Researcher: The target is the Rab-GAP TBC domain of GYP7 from Candida glabrata: LADDATRKEVWPFLLGVYPWDSSEDERKQLRKALHDEYMELKQKWVDREVNLDNDEEEYWKDQLFRIEKDVKRNDRNIDIYKYNTSDNLPFPEDTAPTTDDDDSIKNPNLKKLADILTTYNIFNPNLGYVQGMTDLLSPLYYIIRDEETTFWCFTNFMERMERNFLRDQSGIRDQMLALTDLCQLMLPRLSAHLQKCDSSDLFFCFRMLLVWFKREFNYDDIFNIWEVFFTDF

The starting design is a 67-residue minibinder: HNSETAYSIVISILLILAILRKRKIPGSKKLMKKLAKKGKKMAKEYGEDELEEILEEIEEEIDEEDN

Backbone model:
């Protein structure tokens, strides 16, 4: 796609939130229903409506800690995520950060990411939060800029990626096998190189496949790469 | 970290290039050239001579495909 404004319009279709054959009126109704459902999910953790026993409370606190830890460090080189202040501006001279131990999320866009991931934990409690989900989320929010729309794009994206986070690793294994076959077909010199190095199974790329190469590229490149993957289903 | 990570990034670039070339996506030439250049730079910086050669071959093939 040519630019980020076009991506903002098209990505909800590519990620399956809007049907390609939908009218504007149908999308208006869908956005209202999606808004209501998102707010219902979010309210469950905002109000702490769930009565938790001691084990459930410790699990929830651990999940929130993992989300906060990853979100604080996410994409701080990107303009909307740059400063951990309420206005996304540098700290005043006399309030420089002191330590890691009381560094709550203050950046408004990082707060959106945390809220989305926390709400996703409610939406899909069997998966919960797994390290790497923030890396999948932050480029989506960057393009879409709307908490609710980003959430639903993220849930659909995660339906494709969720197998990669399973303990049996079946989604990653299938992807590695397909890439091995493609490599033999399209890049026979690379395939031969990998066989010489005992790397033909591509297992060393495991972490990169988990987040679809997000950590290896800047946003300029990753948007174009991910759009290929969105269309490849 | 950096050496092993760089090797994996170069391999990842090569795999992405293979996907893009197999699918022949319209307008992907600019992306493929950018990725090939990045991969060559990293391969050279970390001493991966064979991978650098493979990337050079792919870059030349990308240029020829528009003729």
């Amino acid at each position: 796609l040519a630019d980020d404004a076009t991506r903002k319009e098209v990505w909800p279709f590519l990620l399956g939130v809007y049907p390609w054959d939908s009218s504007e009126d149908e999308r208006k109704q869908l956005r209202k229903a999606l808004h209501d459902e998102y707010m219902e999910l979010k309210q469950k953790w905002v109000d702490r409506e769930v009565n938790l026993d001691n084990d459930e409370e410790e699990y929830w606190k651990d999940q929130l800690f993992r989300i906060e830890k990853d979100v604080k460090r996410n994409d701080r080189n990107i303009d909307i995520y740059k400063y951990n202040t309420s206005d996304n501006l540098p700290f005043p001279e006399d309030t420089a950060p002191t330590t890691d131990d009381d560094d709550s999320i203050k950046n408004p866009n990082l707060k959106k990411l945390a809220d989305i991931l926390t709400t996703y934990n409610i939406f899909n409690p069997n998966l919960g939060y797994v390290q790497g989900m923030t890396d999948l989320l932050s480029p989506l929010y960057y393009i879409i800029r709307d908490e609710e729309t980003t959430f639903w794009c993220f849930t659909n994206f995660m339906e494709r990626m969720e197998r990669n986070f399973l303990r049996d690793q079946s989604g990653i294994r299938d992807q590695m096998l397909a890439l091995t076959d493609l490599c033999q077909l399209m890049l026979p010199r690379l395939s031969a190189h990998l066989q010489k190095c005992d790397s033909s199974d591509l297992f060393f790329c495991f972490r990169m496949l988990l987040v679809w190469f997000k950590r290896e590229f800047n946003y300029d490149d990753i948007f174009n790469i991910w759009e290929v993957f969105f269309t490849d289903f | 970290h950096n050496s092993e990570t760089a090797y994996s990034i170069v391999i990842s670039i090569l795999l992405i290039l293979a996907i893009l070339r197999k699918r022949k996506i319209p307008g992907s030439k600019k992306l493929m050239k950018k990725l090939a250049k990045k991969g060559k730079k990293m391969a050279k910086e970390y001493g991966e001579d064979e991978l650098e050669e493979i990337l050079e071959e792919i870059e030349e093939e990308i240029d020829e495909e528009d003729n």

How does it sit on the target?

Modeller: Every structure and outcome here is predicted, and none is measured. The binder's first helix lays Leu14, Ile16, Ala18 and Ile19 against a hydrophobic target surface that includes Leu182, Leu187, Phe213, Phe217 and Phe229. The second helix covers the target's Ile225, and the third offers glutamates to its Arg189, His193 and Lys196. Throughout, residues numbered up to 67 are the binder's, and higher ones are the target's.

Researcher: Will the target be bound less tightly after L14P?

Modeller: Yes, less tightly, by prediction. Leu14, midway along the first helix, touches Leu187 and Leu190, while proline keeps only Leu190. Proline also lacks the backbone hydrogen that a helix uses for hydrogen bonding, so it may distort the main binding element. Leucine stays.

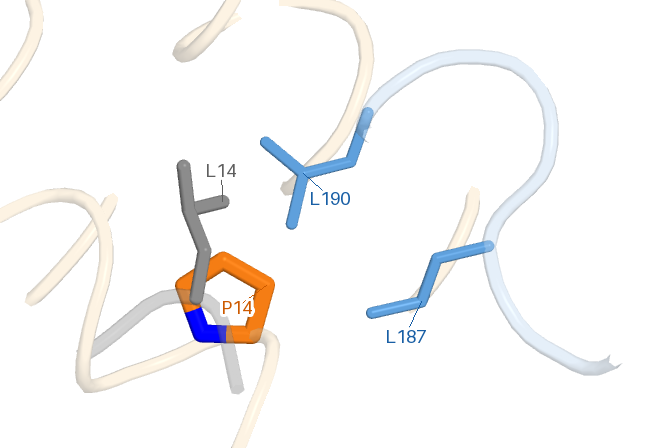
L14P beside the target's Leu187 and Leu190, with the old side chain gray, the new one orange and target residues blue. Each close-up shows one of several predicted models, with close polar atoms joined by dashes; the text follows the consensus of the predictions, so the two can differ.

Researcher: Does binding survive L20F intact?

Modeller: Yes, predicted binding is about the same. Leu20, late in the first helix, rests on Val228, and phenylalanine reaches Ile225 too. However, Ser8 and Ile11 lose touch with Phe204, which may offset the gain. The mutation is not kept.

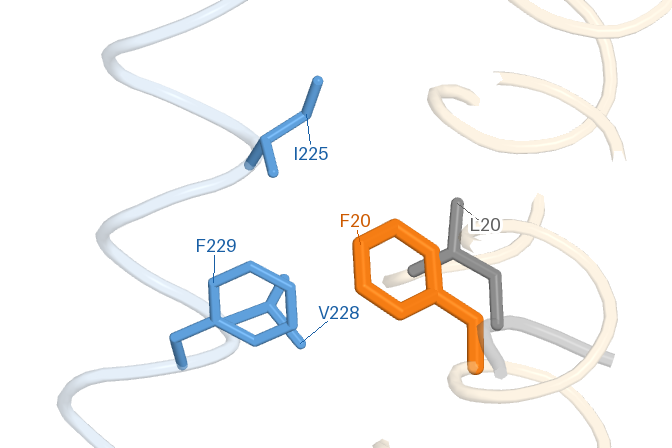
L20F with the target's Ile225, Val228 and Phe229.

Researcher: Does S8R+I9Q+S12A, in the first helix, leave binding intact?

Modeller: Yes, and it greatly improves predicted binding. Ser8 touched only Phe204, whereas arginine adds Met208 and a salt bridge to Glu216. Gln9 replaces isoleucine's packing against Glu216 with a hydrogen bond to its backbone. Ser12 met only Phe213, but alanine nestles among Met208, Phe213, Glu216 and Phe217, where a methyl group plausibly suits the largely nonpolar surroundings better than a hydroxyl. The mutations come together, so none can take sole credit. This variant becomes the working design.

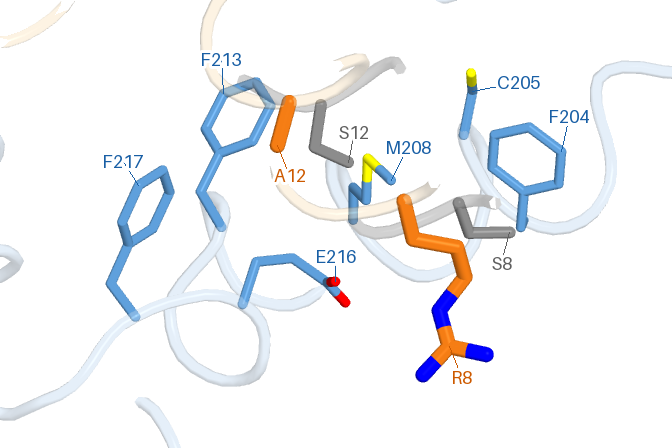
S12A and S8R among the target's Phe204, Met208, Phe213, Glu216 and Phe217.

Researcher: Is the I58V variant predicted to be the better binder here?

Modeller: Yes, predicted slightly better. Ile58 in the third helix leans on Leu187, which the shorter valine hardly reaches. The contacts do not explain the gain, but Val58 joins the working design.

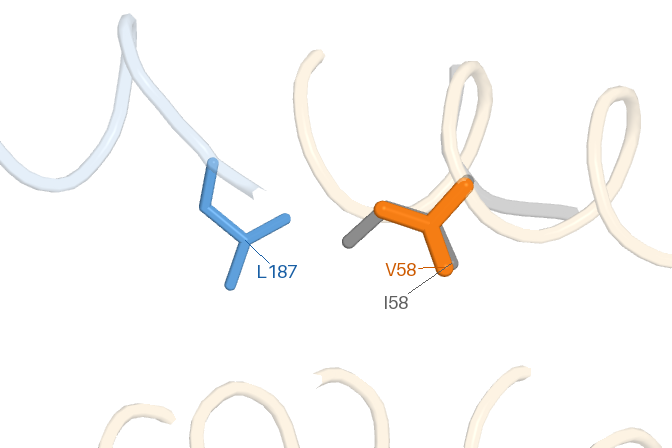
I58V next to the target's Leu187.

Researcher: Is R8K harmful or helpful?

Modeller: Neither, according to the prediction. Lysine stays against Phe204 and gives up the salt bridge to Glu216, but it also avoids arginine's closeness to the positively charged Arg207. Those changes may cancel, and Arg8 stays.

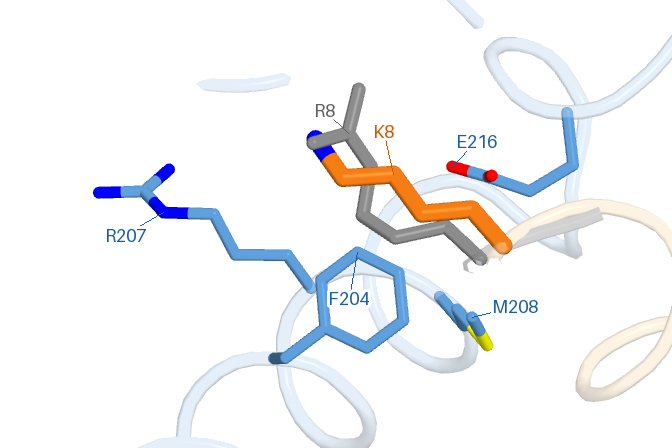
R8K with the target's Phe204, Arg207, Met208 and Glu216.

Researcher: What is the binding consequence of R8T?

Modeller: None, as modelled. Threonine keeps Phe204, avoids Arg207 and replaces the salt bridge to Glu216 with a hydrogen bond. A positive charge therefore seems dispensable here, though the working design retains arginine.

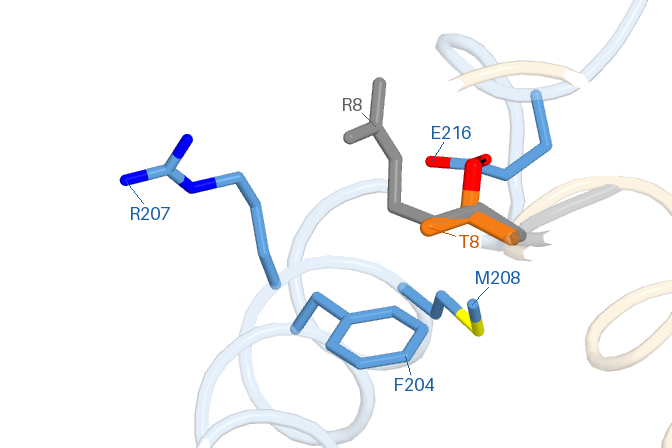
R8T with the target's Phe204, Arg207, Met208 and Glu216.

Researcher: Will the target be bound less tightly after L20I?

Modeller: No, about equally tightly in the prediction. Leu20 now lies against Phe229, and isoleucine keeps that contact while adding Val228. This patch seems to accept several hydrophobic shapes. Leucine remains.

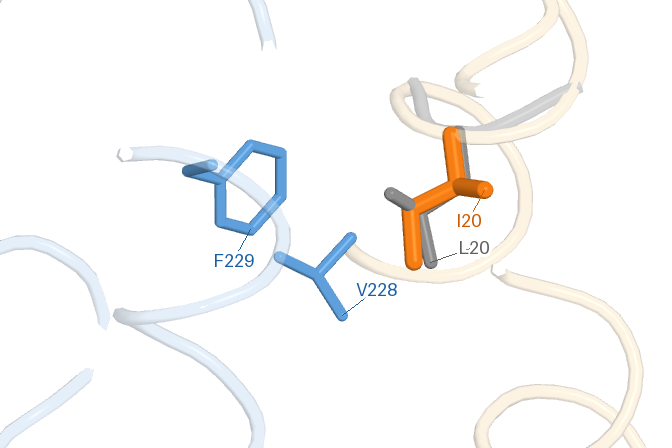
L20I beside the target's Val228 and Phe229.

Researcher: Does binding survive I11V+K22Y+I62V intact?

Modeller: Yes, it is predicted to be intact. In the first helix, Val11 meets Phe204 as isoleucine did, and Tyr22 extends lysine's contact with Leu182 to Leu185 and Met186. Position 62, in the third helix, has no steady contact either way. Arg8 loses its salt bridge, possibly offsetting the wider packing. None of these mutations is carried forward.

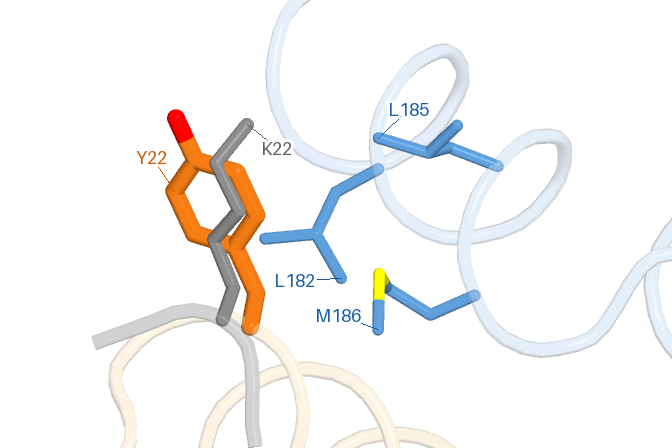
K22Y with the target's Leu182, Leu185 and Met186.

Researcher: Does L15Y+L20D+L51Y leave binding intact?

Modeller: No, it severely impairs predicted binding. Leu15 sat against Leu179 and Phe213, Leu20 against Phe229, and Leu51, in the third helix, against His193. The variant cannot be placed reliably on the target, so its contacts are unknown. A charged aspartate on a hydrophobic patch and crowding by tyrosine are both plausible causes, but their effects cannot be separated. The leucines stay.

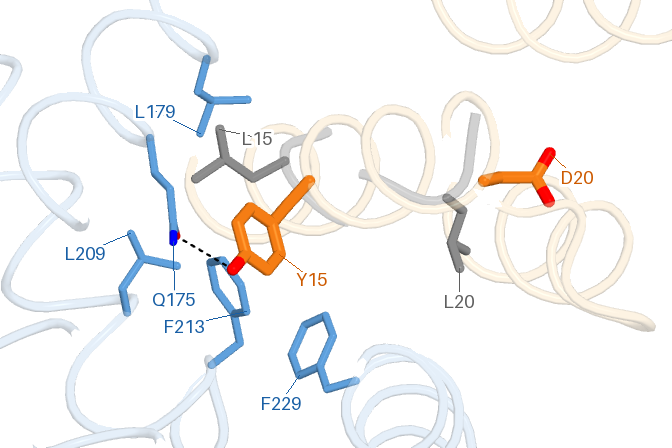
L15Y and L20D near the target's Leu179, Phe213 and Phe229, with the old binder superimposed on the new pose.

Researcher: Is the A18K variant predicted to be the better binder?

Modeller: No, predicted far worse. Ala18 in the first helix fits against Leu182 and Leu187. Lysine keeps Leu187 but trades Leu182 for Met186, hydrogen bonding to its backbone. Elsewhere, Arg8 loses its salt bridge and Leu15 leaves Leu179. A long, charged side chain in this nonpolar spot probably unsettles the helix's fit, and alanine is retained.

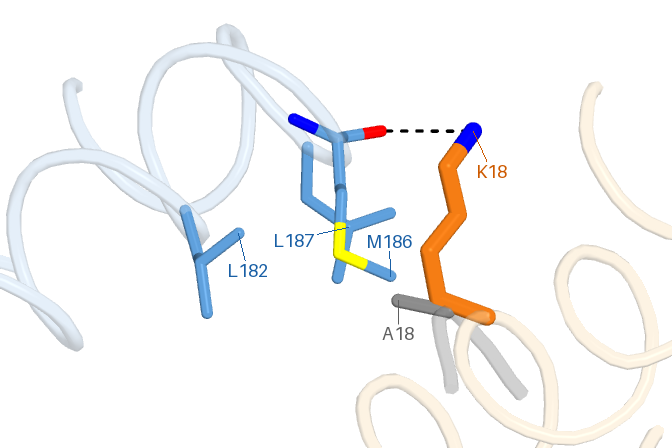
A18K among the target's Leu182, Met186 and Leu187.

Researcher: Is E48M harmful or helpful?

Modeller: Slightly helpful, the prediction suggests. Position 48 lies in the loop before the third helix, and neither side chain steadily touches the target. Tyr7 gains Phe204, while Arg8 gains Met208 and moves clear of Arg207. Any effect appears indirect, and the contacts do not show how it arises. Met48 enters the working design.

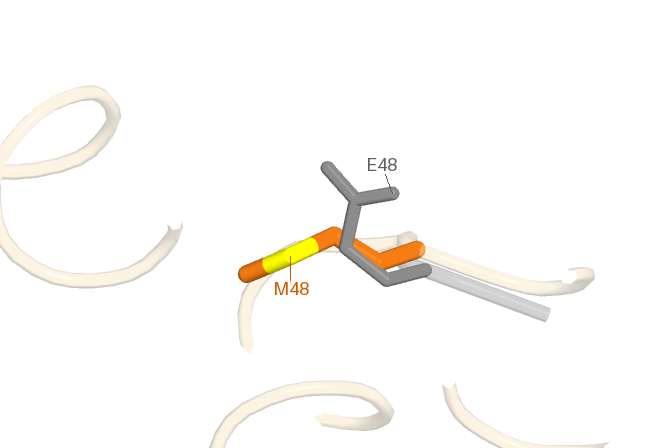
E48M, with no target residue near enough to be drawn.

Researcher: Describe the binding consequence of A18W.

Modeller: Decline, as predicted. Tryptophan keeps alanine's contacts with Leu182 and Leu187 and adds Leu179 and Met186. Farther along the helix, though, Tyr7 and Arg8 lose Phe204, and Arg8 also loses Met208. Since both lysine and tryptophan fare worse, position 18 probably needs to be small. Alanine stays.

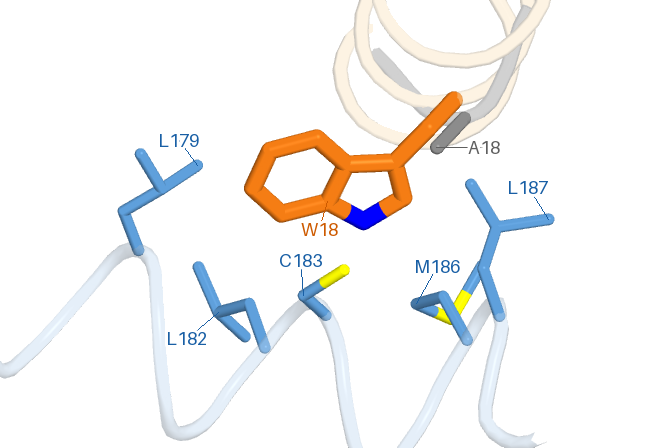
A18W among the target's Leu179, Leu182, Met186 and Leu187.

Researcher: Will the target be bound less tightly after E53Y?

Modeller: No, the expected binding is about equal. Glu53 in the third helix forms a salt bridge with Arg189, and tyrosine lies against that arginine instead. Nearby, Glu50 loses its bridge to Lys196 but packs against His193. Either an acid or an aromatic ring seems acceptable at position 53, and glutamate is kept.

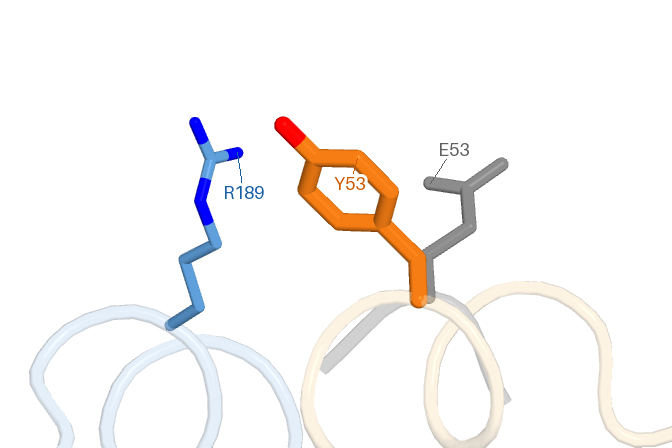
E53Y beside the target's Arg189.

Researcher: Does binding survive I11V on its own?

Modeller: Yes, intact in the prediction. Both isoleucine and valine touch Phe204, so the extra carbon seems to contribute little. That agrees with the earlier combined variant, and Ile11 remains.

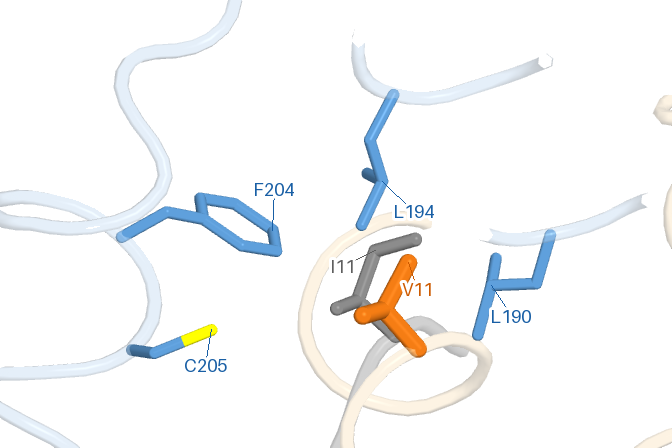
I11V with the target's Leu190, Leu194, Phe204 and Cys205.

Researcher: Does K22F leave binding intact?

Modeller: Yes, computed binding is essentially untouched. Like tyrosine, phenylalanine spreads over Leu182, Leu185 and Met186, where lysine met only Leu182. In both variants Ala18 loses Leu182, so the ring may partly redistribute the packing that was already there. Lys22 stays.

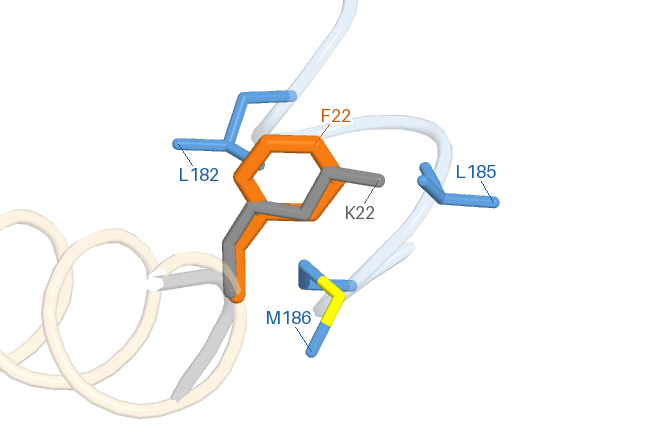
K22F with the target's Leu182, Leu185 and Met186.

Researcher: Is the I16V variant predicted to bind better?

Modeller: No, predicted worse. Ile16 reaches from the first helix into a cluster of Phe213, Phe217, Ile225 and Phe229. Valine misses Phe229, Gln9 loses its hydrogen bond to Glu216, and Tyr7 and Ile11 leave Phe204. The same trimming that position 11 tolerates may leave this site underfilled and loosen the helix. Isoleucine is retained.

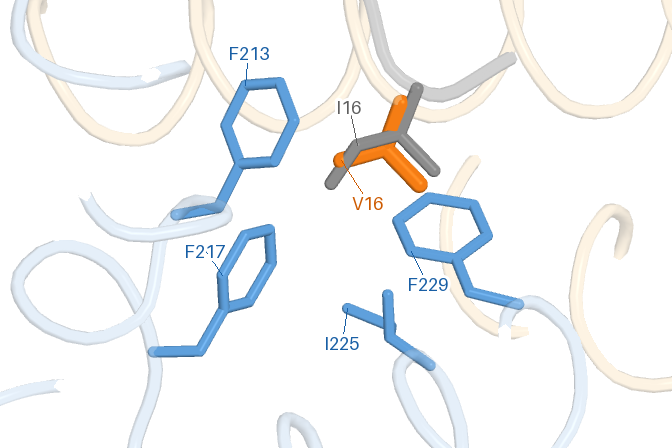
I16V among the target's Phe213, Phe217, Ile225 and Phe229.

Researcher: Is R8S harmful or helpful?

Modeller: Slightly harmful, going by the prediction. Serine keeps Phe204, loses Met208 and exchanges the salt bridge to Glu216 for a hydrogen bond. Arg23 also loses its bridge to Asp232. Threonine hydrogen bonded to Glu216 at no apparent cost in an earlier working design, so serine's smaller packing surface may matter more than its lack of charge. The mild effect of this reversal also suggests that S8R alone does not explain the large gain from S8R+I9Q+S12A. Arg8 stays.

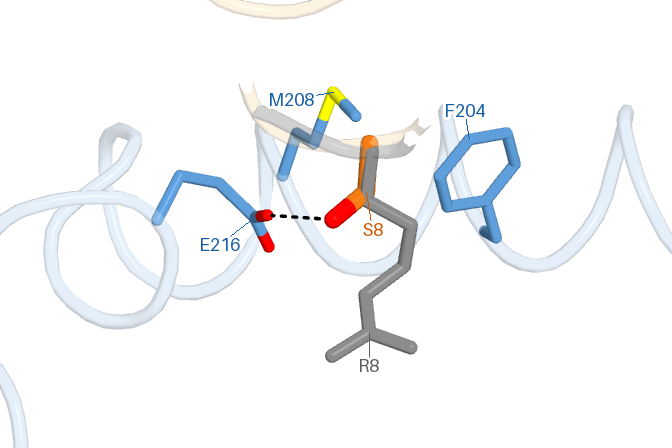
R8S with the target's Phe204, Met208 and Glu216.

Researcher: Which design comes out best overall?

Modeller: The one carrying S8R+I9Q+S12A+E48M+I58V. It is predicted to bind far better than the starting design, and its interface is modelled with confidence. Its sequence is: HNSETAYRQVIAILLILAILRKRKIPGSKKLMKKLAKKGKKMAKEYGMDELEEILEEVEEEIDEEDN

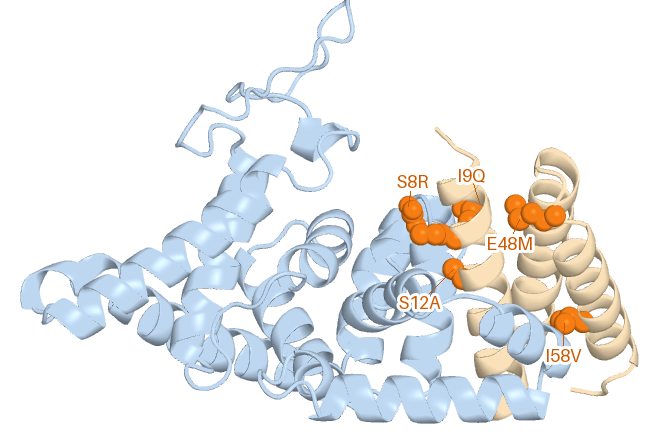
The final complex, with the target pale blue, the binder pale orange and side chains that differ from the start as orange spheres.

Researcher: What does this target want from a binder?

Modeller: The predictions favor an unbroken first helix with a closely fitted hydrophobic face. Leu14, Leu15, Ile16 and Ile19 cover the target's leucines and phenylalanines, with isoleucine preferred over valine at 16. Small residues sit among them: alanine at 18 outperforms both larger replacements, and alanine at 12 belongs to the combination with the largest gain. That combination also supplies polar partners for the target's Glu216, with Gln9 meeting its backbone and Arg8 its side chain, although lysine or threonine at 8 does comparably well.

Around that core, Leu31 and Leu35 cover the target's Ile225, and the third helix's glutamates face its Arg189, His193 and Lys196. There is room for valine at 11, other hydrophobic residues at 20 and aromatic rings at 22 or 53, but extra contact alone does not ensure better predicted binding. The predictions argue against proline at 14, bulky or long charged residues at 18, and the combination of aspartate at 20 with tyrosines at 15 and 51.